Nanobody substitutions against the CRISPR-associated protein Csx3

The starting design is a nanobody (VHH) modelled across the helices and a neighboring strand of bacterial Csx3. Its structures, and every effect on binding described here, come from prediction rather than experiment.

Target sequence: MQNKIEIDLSNIFKTISCTNAKLSDLDQYIDMVLEQAGEGNEITLTGAAPIWLYLKIAHALHGKAKRLLYSAPGQGISDFEVFNHDPN

Starting design: QVQLQESGGGLVQAGGSLRLSCAASGNLFRPLFNGWYRQAPGKERELVASITSSGKLNYADSVKGRFTISRDNAKNTVYLQMNSLKPEDTAVYYCAALFWFPNKSRGPYYYSYNYWGQGTQVTVSS

Folding the sequences together gives this model.
């Protein structure tokens, strides 16, 4: 069974780094995302976070997630698909 | 909701030891990350030690070899054993956690949320 998992990047970096996202903590952010994401699931990324963090996390998820979506924080915009390895 | 409560702080002489506890209560489902943090007066809060749900550990360089984080899942409690304490370890110590939850109202959804404790004072005298 595939799960649908929402990951708020602001919760991750604020928990790990307390204040701002830090590039020196990137490996910890990736580890925490991958522990939640598992394999072959549908992942939605959201949260107020730097662009560089979104790019690094999306890259790390490419070989793990079946489908990746982005939900725009505070924009009221519908989610959009970043990639889908099984677009049926 | 999850609530975190620290305990075990106090006054100790340099070279001594303390064990901090962080008890989690409320609507618990699955911990993803537990961390101990400290904030000295006039300084930013910093991560001291952390443990993930898979058991991966991380320590600040300033405490490696002296502090040990551990978790008792049966008690929903995380510990920080602090040995060989130094005056520069003086700070308010906080615990924080990410917990994973099901969101039943929108189908088979999972999400995580972070929680912080109120802090416990550790003072190391010469």
């Amino acid at each position: 069974m595939q799960n649908k998992i929402e990951i708020d990047l602001s919760n991750i970096f604020k928990t790990i780094s307390c204040t701002n996202a830090k590039l020196s903590d990137l490996d910890q952010y990736i580890d925490m995302v991958l522990e939640q994401a598992g394999e072959g699931n549908e992942i939605t990324l959201t949260g107020a976070a730097p662009i560089w963090l979104y790019l690094k996390i999306a890259h790390a998820l490419h070989g793990k997630a079946k489908r990746l979506l982005y939900s725009a924080p505070g924009q009221g915009i519908s989610d959009f698909e970043v990639f889908n390895h099984d677009p049926n | 909701q999850v609530q975190l409560q620290e305990s075990g702080g106090g006054l100790v002489q340099a070279g001594g030891s303390l064990r901090l506890s962080c008890a989690a209560s409320g609507n618990l489902f699955r911990p993803l990350f537990n961390g101990w943090y400290r904030q000295a007066p006039g300084k930013e809060r910093e991560l001291v030690a952390s443990i993930t749900s898979s058991g991966k550990l991380n320590y600040a360089d300033s405490v490696k070899g002296r502090f040990t984080i551990s978790r008792d899942n049966a008690k929903n409690t995380v510990y920080l054993q602090m040995n060989s304490l130094k005056p520069e370890d003086t700070a308010v110590y906080y615990c924080a956690a990410l917990f994973w939850f099901p969101n039943k109202s929108r189908g088979p959804y999972y999400y995580s949320y972070n929680y912080w404790g109120q802090g416990t004072q550790v003072t190391v005298s010469s």

Numbering is sequential along each chain and follows no antibody scheme. The binder's F33 and L98 rest on the target's helical M32, with F33 also reaching T15 and I16. Framework residues Y37 and R45 cover target C18. CDR2 makes polar contacts with target Q28, D31 and E35, while CDR3 pairs backbone to backbone with the target strand at K4 and E6.

Step 1. L98S replaces the CDR3 leucine that lies against target M32. Following this substitution, predicted binding is reduced. Serine hardly reaches M32, and new packing by binder L47 and W100 does not compensate. A small polar side chain probably leaves the methionine poorly covered.

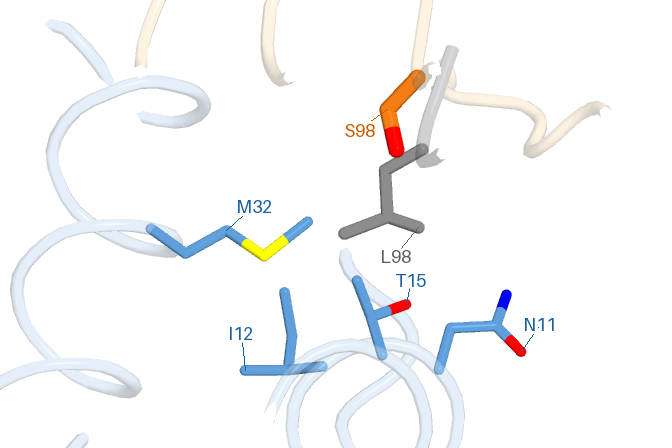
L98S beside target N11, T15 and M32, with the old side chain in gray, the new one in orange and target residues in blue. Throughout, dashed lines are the polar contacts of just the one model drawn; the discussion ignores those that don't recur across predictions.

Step 2. Y110W changes a CDR3 tyrosine that contacts target N3 and forms backbone hydrogen bonds with K4 and E6. It is a predicted loss for binding. Tryptophan keeps all these interactions, so the contacts leave the decline unexplained.

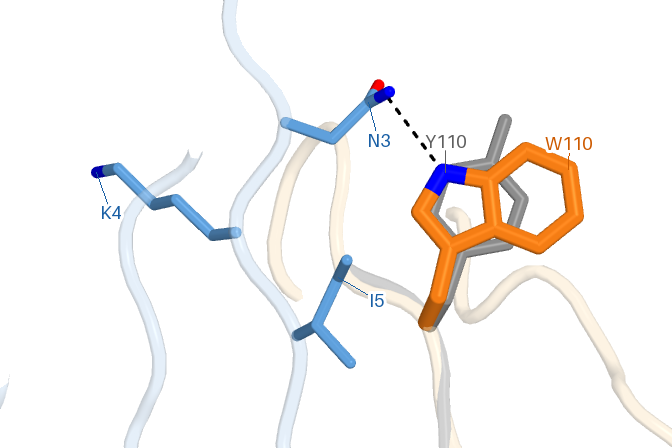
Y110W with target N3, K4 and I5.

Step 3. P108G and S112N alter CDR3, where the proline's backbone bonds to target K4 and the serine hydrogen-bonds to target Q36. With both, the binder likely ranks alongside the running best, and the starting design stays. N112 reaches target I7, D8, N11 and Q36, and binder R106 gains a salt bridge to target D79. However, G108 gives up the K4 bond and binder Y110 leaves target N3, so gains and losses may cancel.

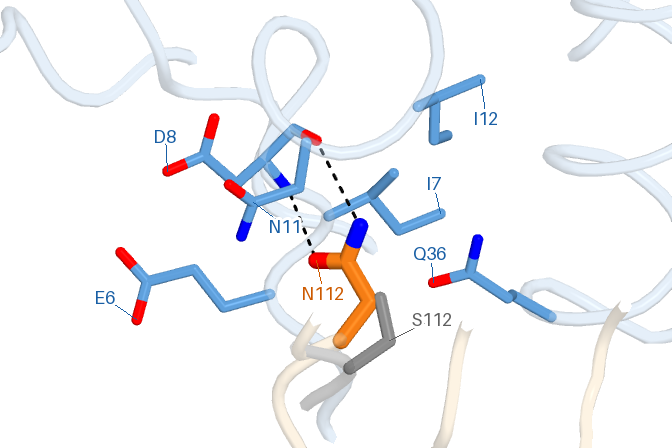
S112N among target I7, D8, N11 and Q36.

Step 4. S53D replaces a CDR2 serine that hydrogen-bonds to target E35. Affinity is predicted to be retained, and the substitution is not kept. Aspartate puts a negative charge close to the glutamate, ordinarily an unfavorable pairing. Exposure to water may soften the repulsion.

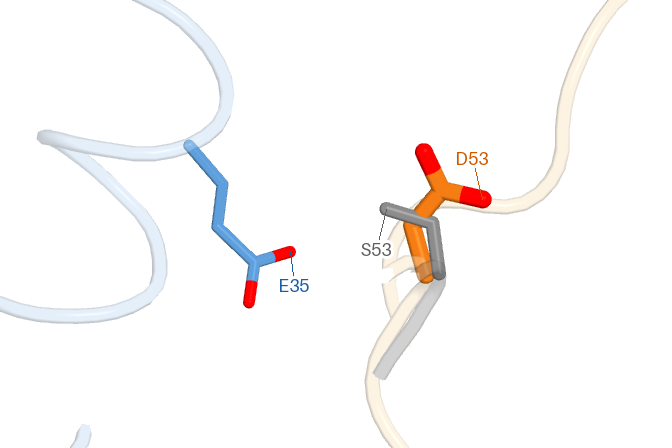
S53D next to target E35.

Step 5. F33E changes the CDR1 ring that covers target T15, I16 and M32, while Y111T changes a CDR3 residue that only grazes target E6. The variant is expected to lose much of its affinity. The model cannot place it on the target with confidence, so its contacts are unknown. A charge on a largely nonpolar patch is a plausible cause, although Y111T may contribute.

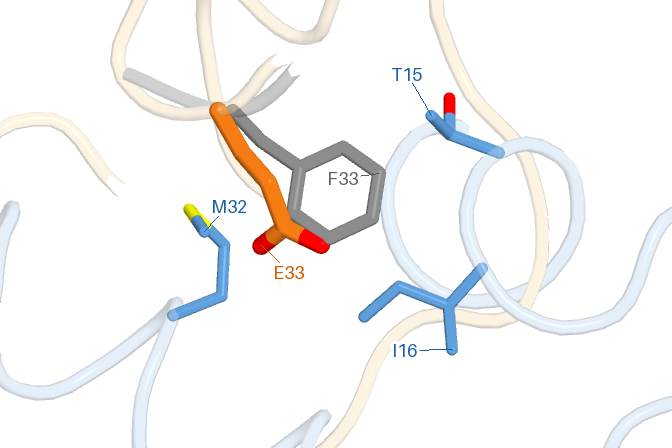
F33E with target T15, I16 and M32, the variant overlaid on the earlier design's pose.

Step 6. T52Y enlarges a CDR2 threonine that touches target M32 and hydrogen-bonds to E35. Following this substitution, modelled binding is enhanced, and the variant becomes the running best. Tyrosine lies against both residues and hydrogen-bonds to the backbone of M32. Binder L32, L47 and W100 also gain packing on target E35, I16 and Q36, respectively. The ring probably suits this helix because it offers a broad surface with a polar tip.

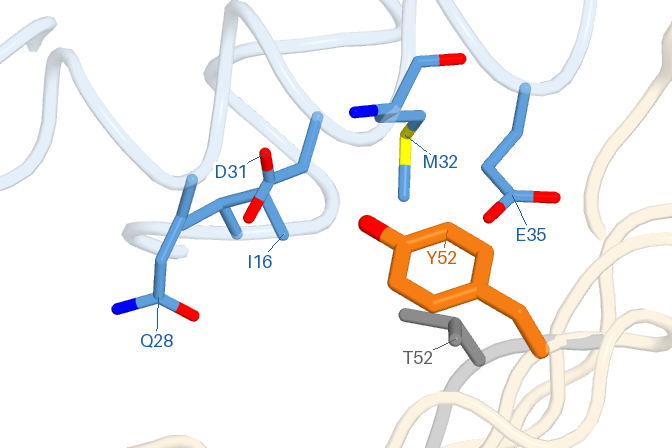
T52Y near target D31, M32 and E35.

Step 7. Y52I replaces that tyrosine on target M32 and E35, and N58Q lengthens the CDR2 asparagine that hydrogen-bonds to target Q28. The pair is a predicted loss for binding. I52 makes only glancing contact with target D31 and M32, and Q58 touches Q28 without the hydrogen bond. Either could be responsible, though the result fits a need for tyrosine's reach at 52.

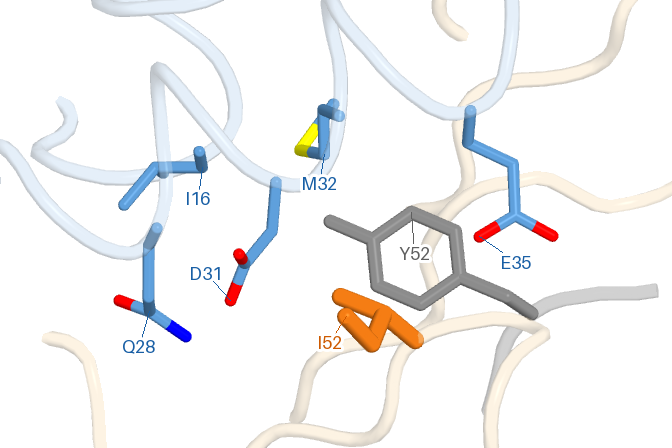
Y52I near target D31, M32 and E35.

Step 8. P108G and N114S change CDR3 residues that make little contact in the running best, the proline with target K4 and the asparagine with target N11 and T15. With both, the binder likely ranks above the running best, which it replaces. S114 hydrogen-bonds to N11 and T15, while G108 remains marginal and some packing elsewhere is lost. The short hydroxyl side chain may fit better against this helix, but the glycine could also help by freeing the loop.

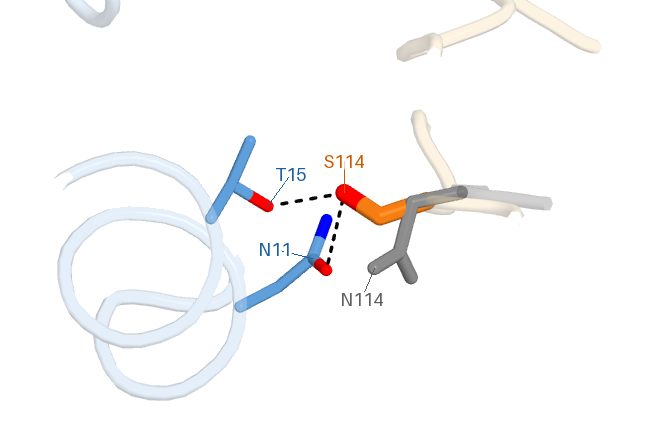
N114S with target N11 and T15.

Step 9. L98I changes the leucine on target M32, and Y109E the CDR3 tyrosine resting on target K4. Predicted affinity is diminished versus the running best. I98 touches target T15 and M32, and E109 contacts K4 without forming a salt bridge. Binder Y52 and S114 lose their hydrogen bonds to the target. Isoleucine's branching may disturb the local fit, but the loss of the ring at 109 could matter as well.

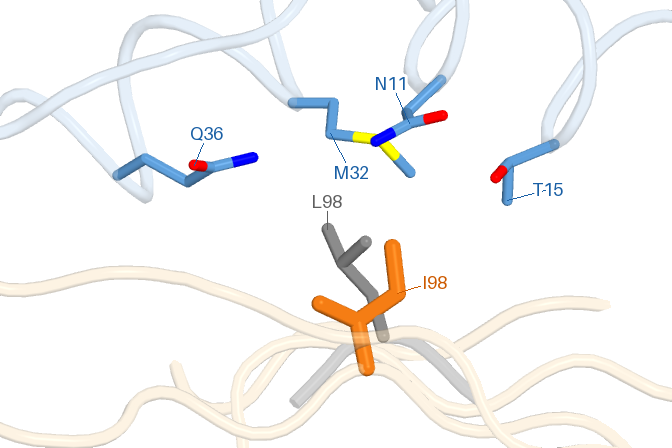
L98I with target N11, T15, M32 and Q36.

Step 10. F33L replaces the ring on target T15, I16 and M32, and R106Y changes a CDR3 arginine with no lasting target contact. The variant is expected to lose affinity by a large margin. L33 keeps T15 and I16 but misses M32, and binder Y52 loses its M32 backbone bond and its packing on target D31 and E35. Y106 stays clear of the target. This suggests that hydrophobicity alone is insufficient at 33, though neither substitution is tested separately.

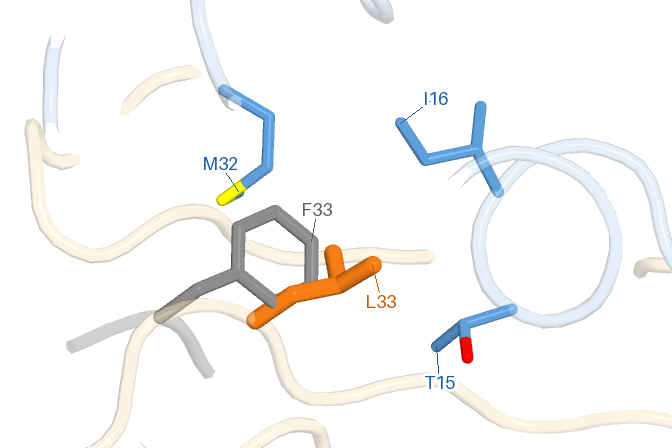
F33L with target T15, I16 and M32.

Step 11. F33R changes the same ring on target T15, I16 and M32, alongside G108N at a position that just brushes target K4. Following these substitutions, predicted binding is sharply reduced. R33 retains only M32, and N108 is as marginal as the glycine. A flexible, charged side chain probably cannot span the patch as phenylalanine does, although G108N may share the cost.

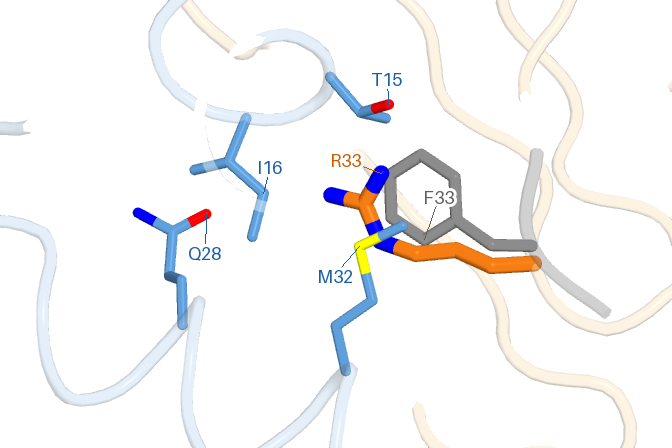
F33R with target T15, I16, Q28 and M32.

Step 12. Y109F removes the hydroxyl from the ring lying on target K4. It is binding-neutral in the model and is not kept. Phenylalanine makes the same contact, which suggests that the hydroxyl contributes little.

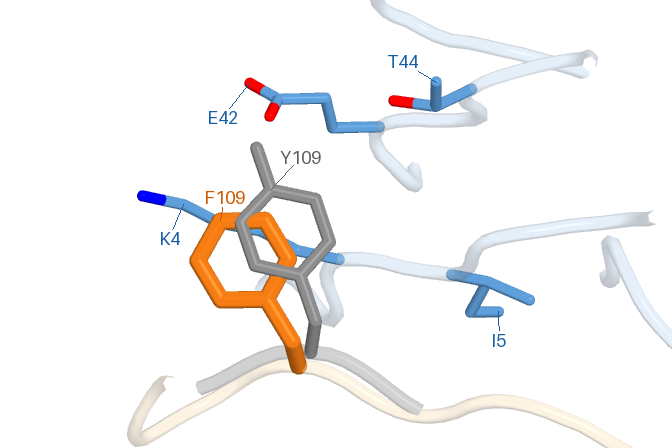
Y109F near target K4, I5, E42 and T44.

Step 13. Y109F, again at target K4, is combined with Y111V, which replaces the tyrosine that grazes target E6. With this pair, the binder likely ranks above the running best, and both substitutions are carried forward. The strand pairing shifts: F109 now forms backbone bonds with target K4 and E6 and touches I5, while binder Y110 loses its K4 bond. V111 and binder W100 settle on target Q36, and binder Y113 on target N11. Since Y109F alone is neutral, the valine appears to make the difference, perhaps by letting the loop reseat, though it may need F109 to do so.

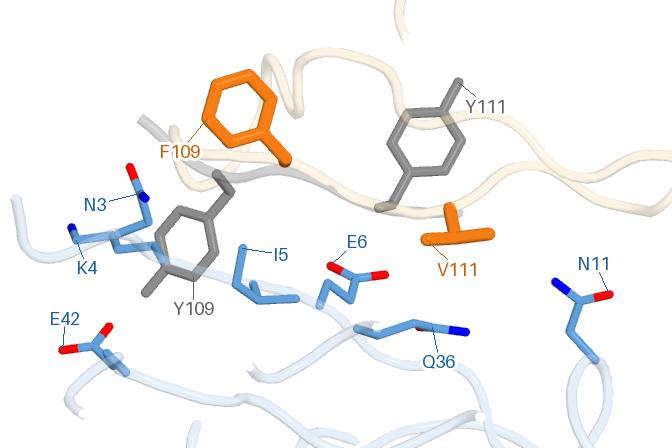
Y109F and Y111V with target K4, I5, E6, N11 and Q36.

Step 14. L57I changes a CDR2 leucine with no persistent target contact, and Y110I a tyrosine that now scarcely meets target E6. Affinity is predicted to be retained, and the running best stands. I57 stays off the target while I110 packs against E6. Position 110 seems not to need a ring in this arrangement of the loop.

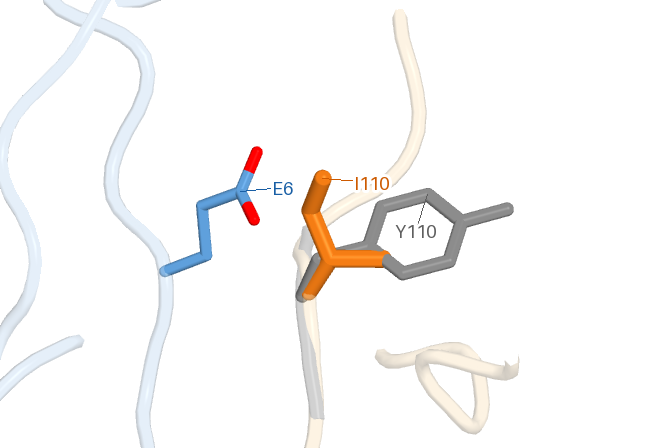
Y110I beside target E6.

Step 15. R30K changes a CDR1 arginine that makes no regular target contact, and S112N a serine whose backbone bonds to target N11. The variant is expected to keep the affinity of the running best and is not adopted. Neither new residue holds a contact with the target, which suggests that the N11 bond is dispensable.

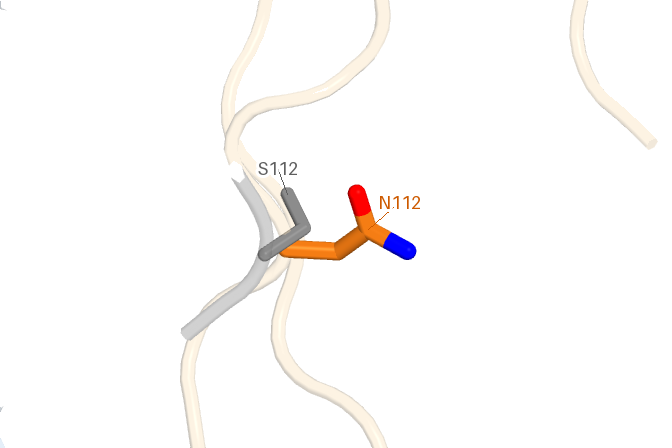
S112N, with no target residue close enough to be drawn.

Step 16. V111Q replaces the valine on target Q36, and S114T adds a methyl group to the serine that hydrogen-bonds to target T15. Following these substitutions, predicted binding is reduced. Q111 hydrogen-bonds to target N11 and Q36, and T114 to N11 and T15. However, binder F109 leaves target I5, binder L32 leaves target E35, and the salt bridge that binder R106 makes with target E6 in the running best disappears. The larger side chains may gain their bonds at the expense of the loop's overall fit.

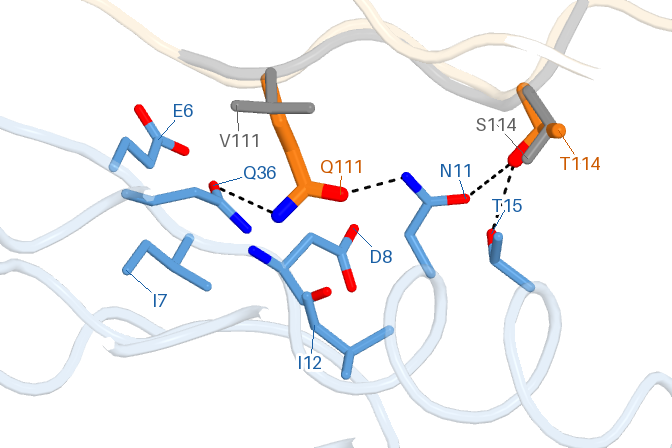
V111Q and S114T with target E6, N11, T15 and Q36.

The best design overall is that of step 13, carrying T52Y, P108G, Y109F, Y111V and N114S. It is predicted to bind far better than the start, and its interface is modelled with confidence.

Final design: QVQLQESGGGLVQAGGSLRLSCAASGNLFRPLFNGWYRQAPGKERELVASIYSSGKLNYADSVKGRFTISRDNAKNTVYLQMNSLKPEDTAVYYCAALFWFPNKSRGGFYVSYSYWGQGTQVTVSS

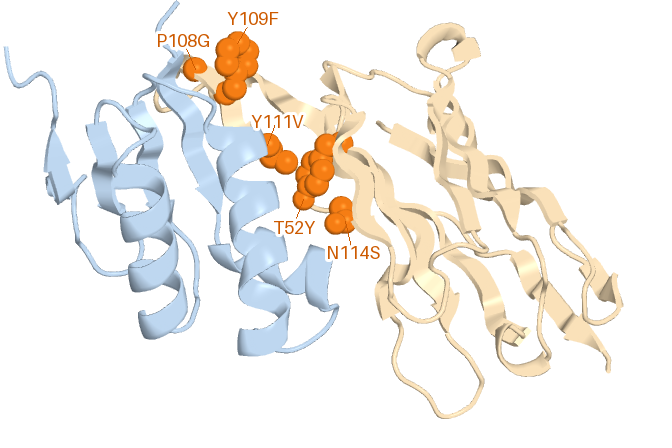
The whole final complex, with the target in pale blue, the binder in pale orange and side chains that differ from the start as orange spheres.

On this target, the predictions favor close nonpolar cover of T15 and M32, supplied by binder F33 and L98, with Y52 adding a ring and a hydrogen bond to the M32 backbone. Around that patch, the final model keeps polar partners: binder S54 for target E35, K56 for D31, N58 for Q28, and Y37 for the T15 backbone. In CDR3, the preferred design pairs the backbone of an aromatic residue at 109 with target K4 and E6, sets a compact valine at 111 against target Q36, and offers a small hydroxyl at 114 to target T15. Binder R106 forms salt bridges with target E6 and D79.

The predictions argue against serine at binder position 98 and, in the original strand pairing, tryptophan at 110. They also discourage charged or smaller residues at 33 and isoleucine at 52 or 98, although these appear only alongside other substitutions. Positions 30, 53, 57 and 112 tolerate the changes tried without gain. Extra hydrogen bonds are not favored when they cost packing elsewhere.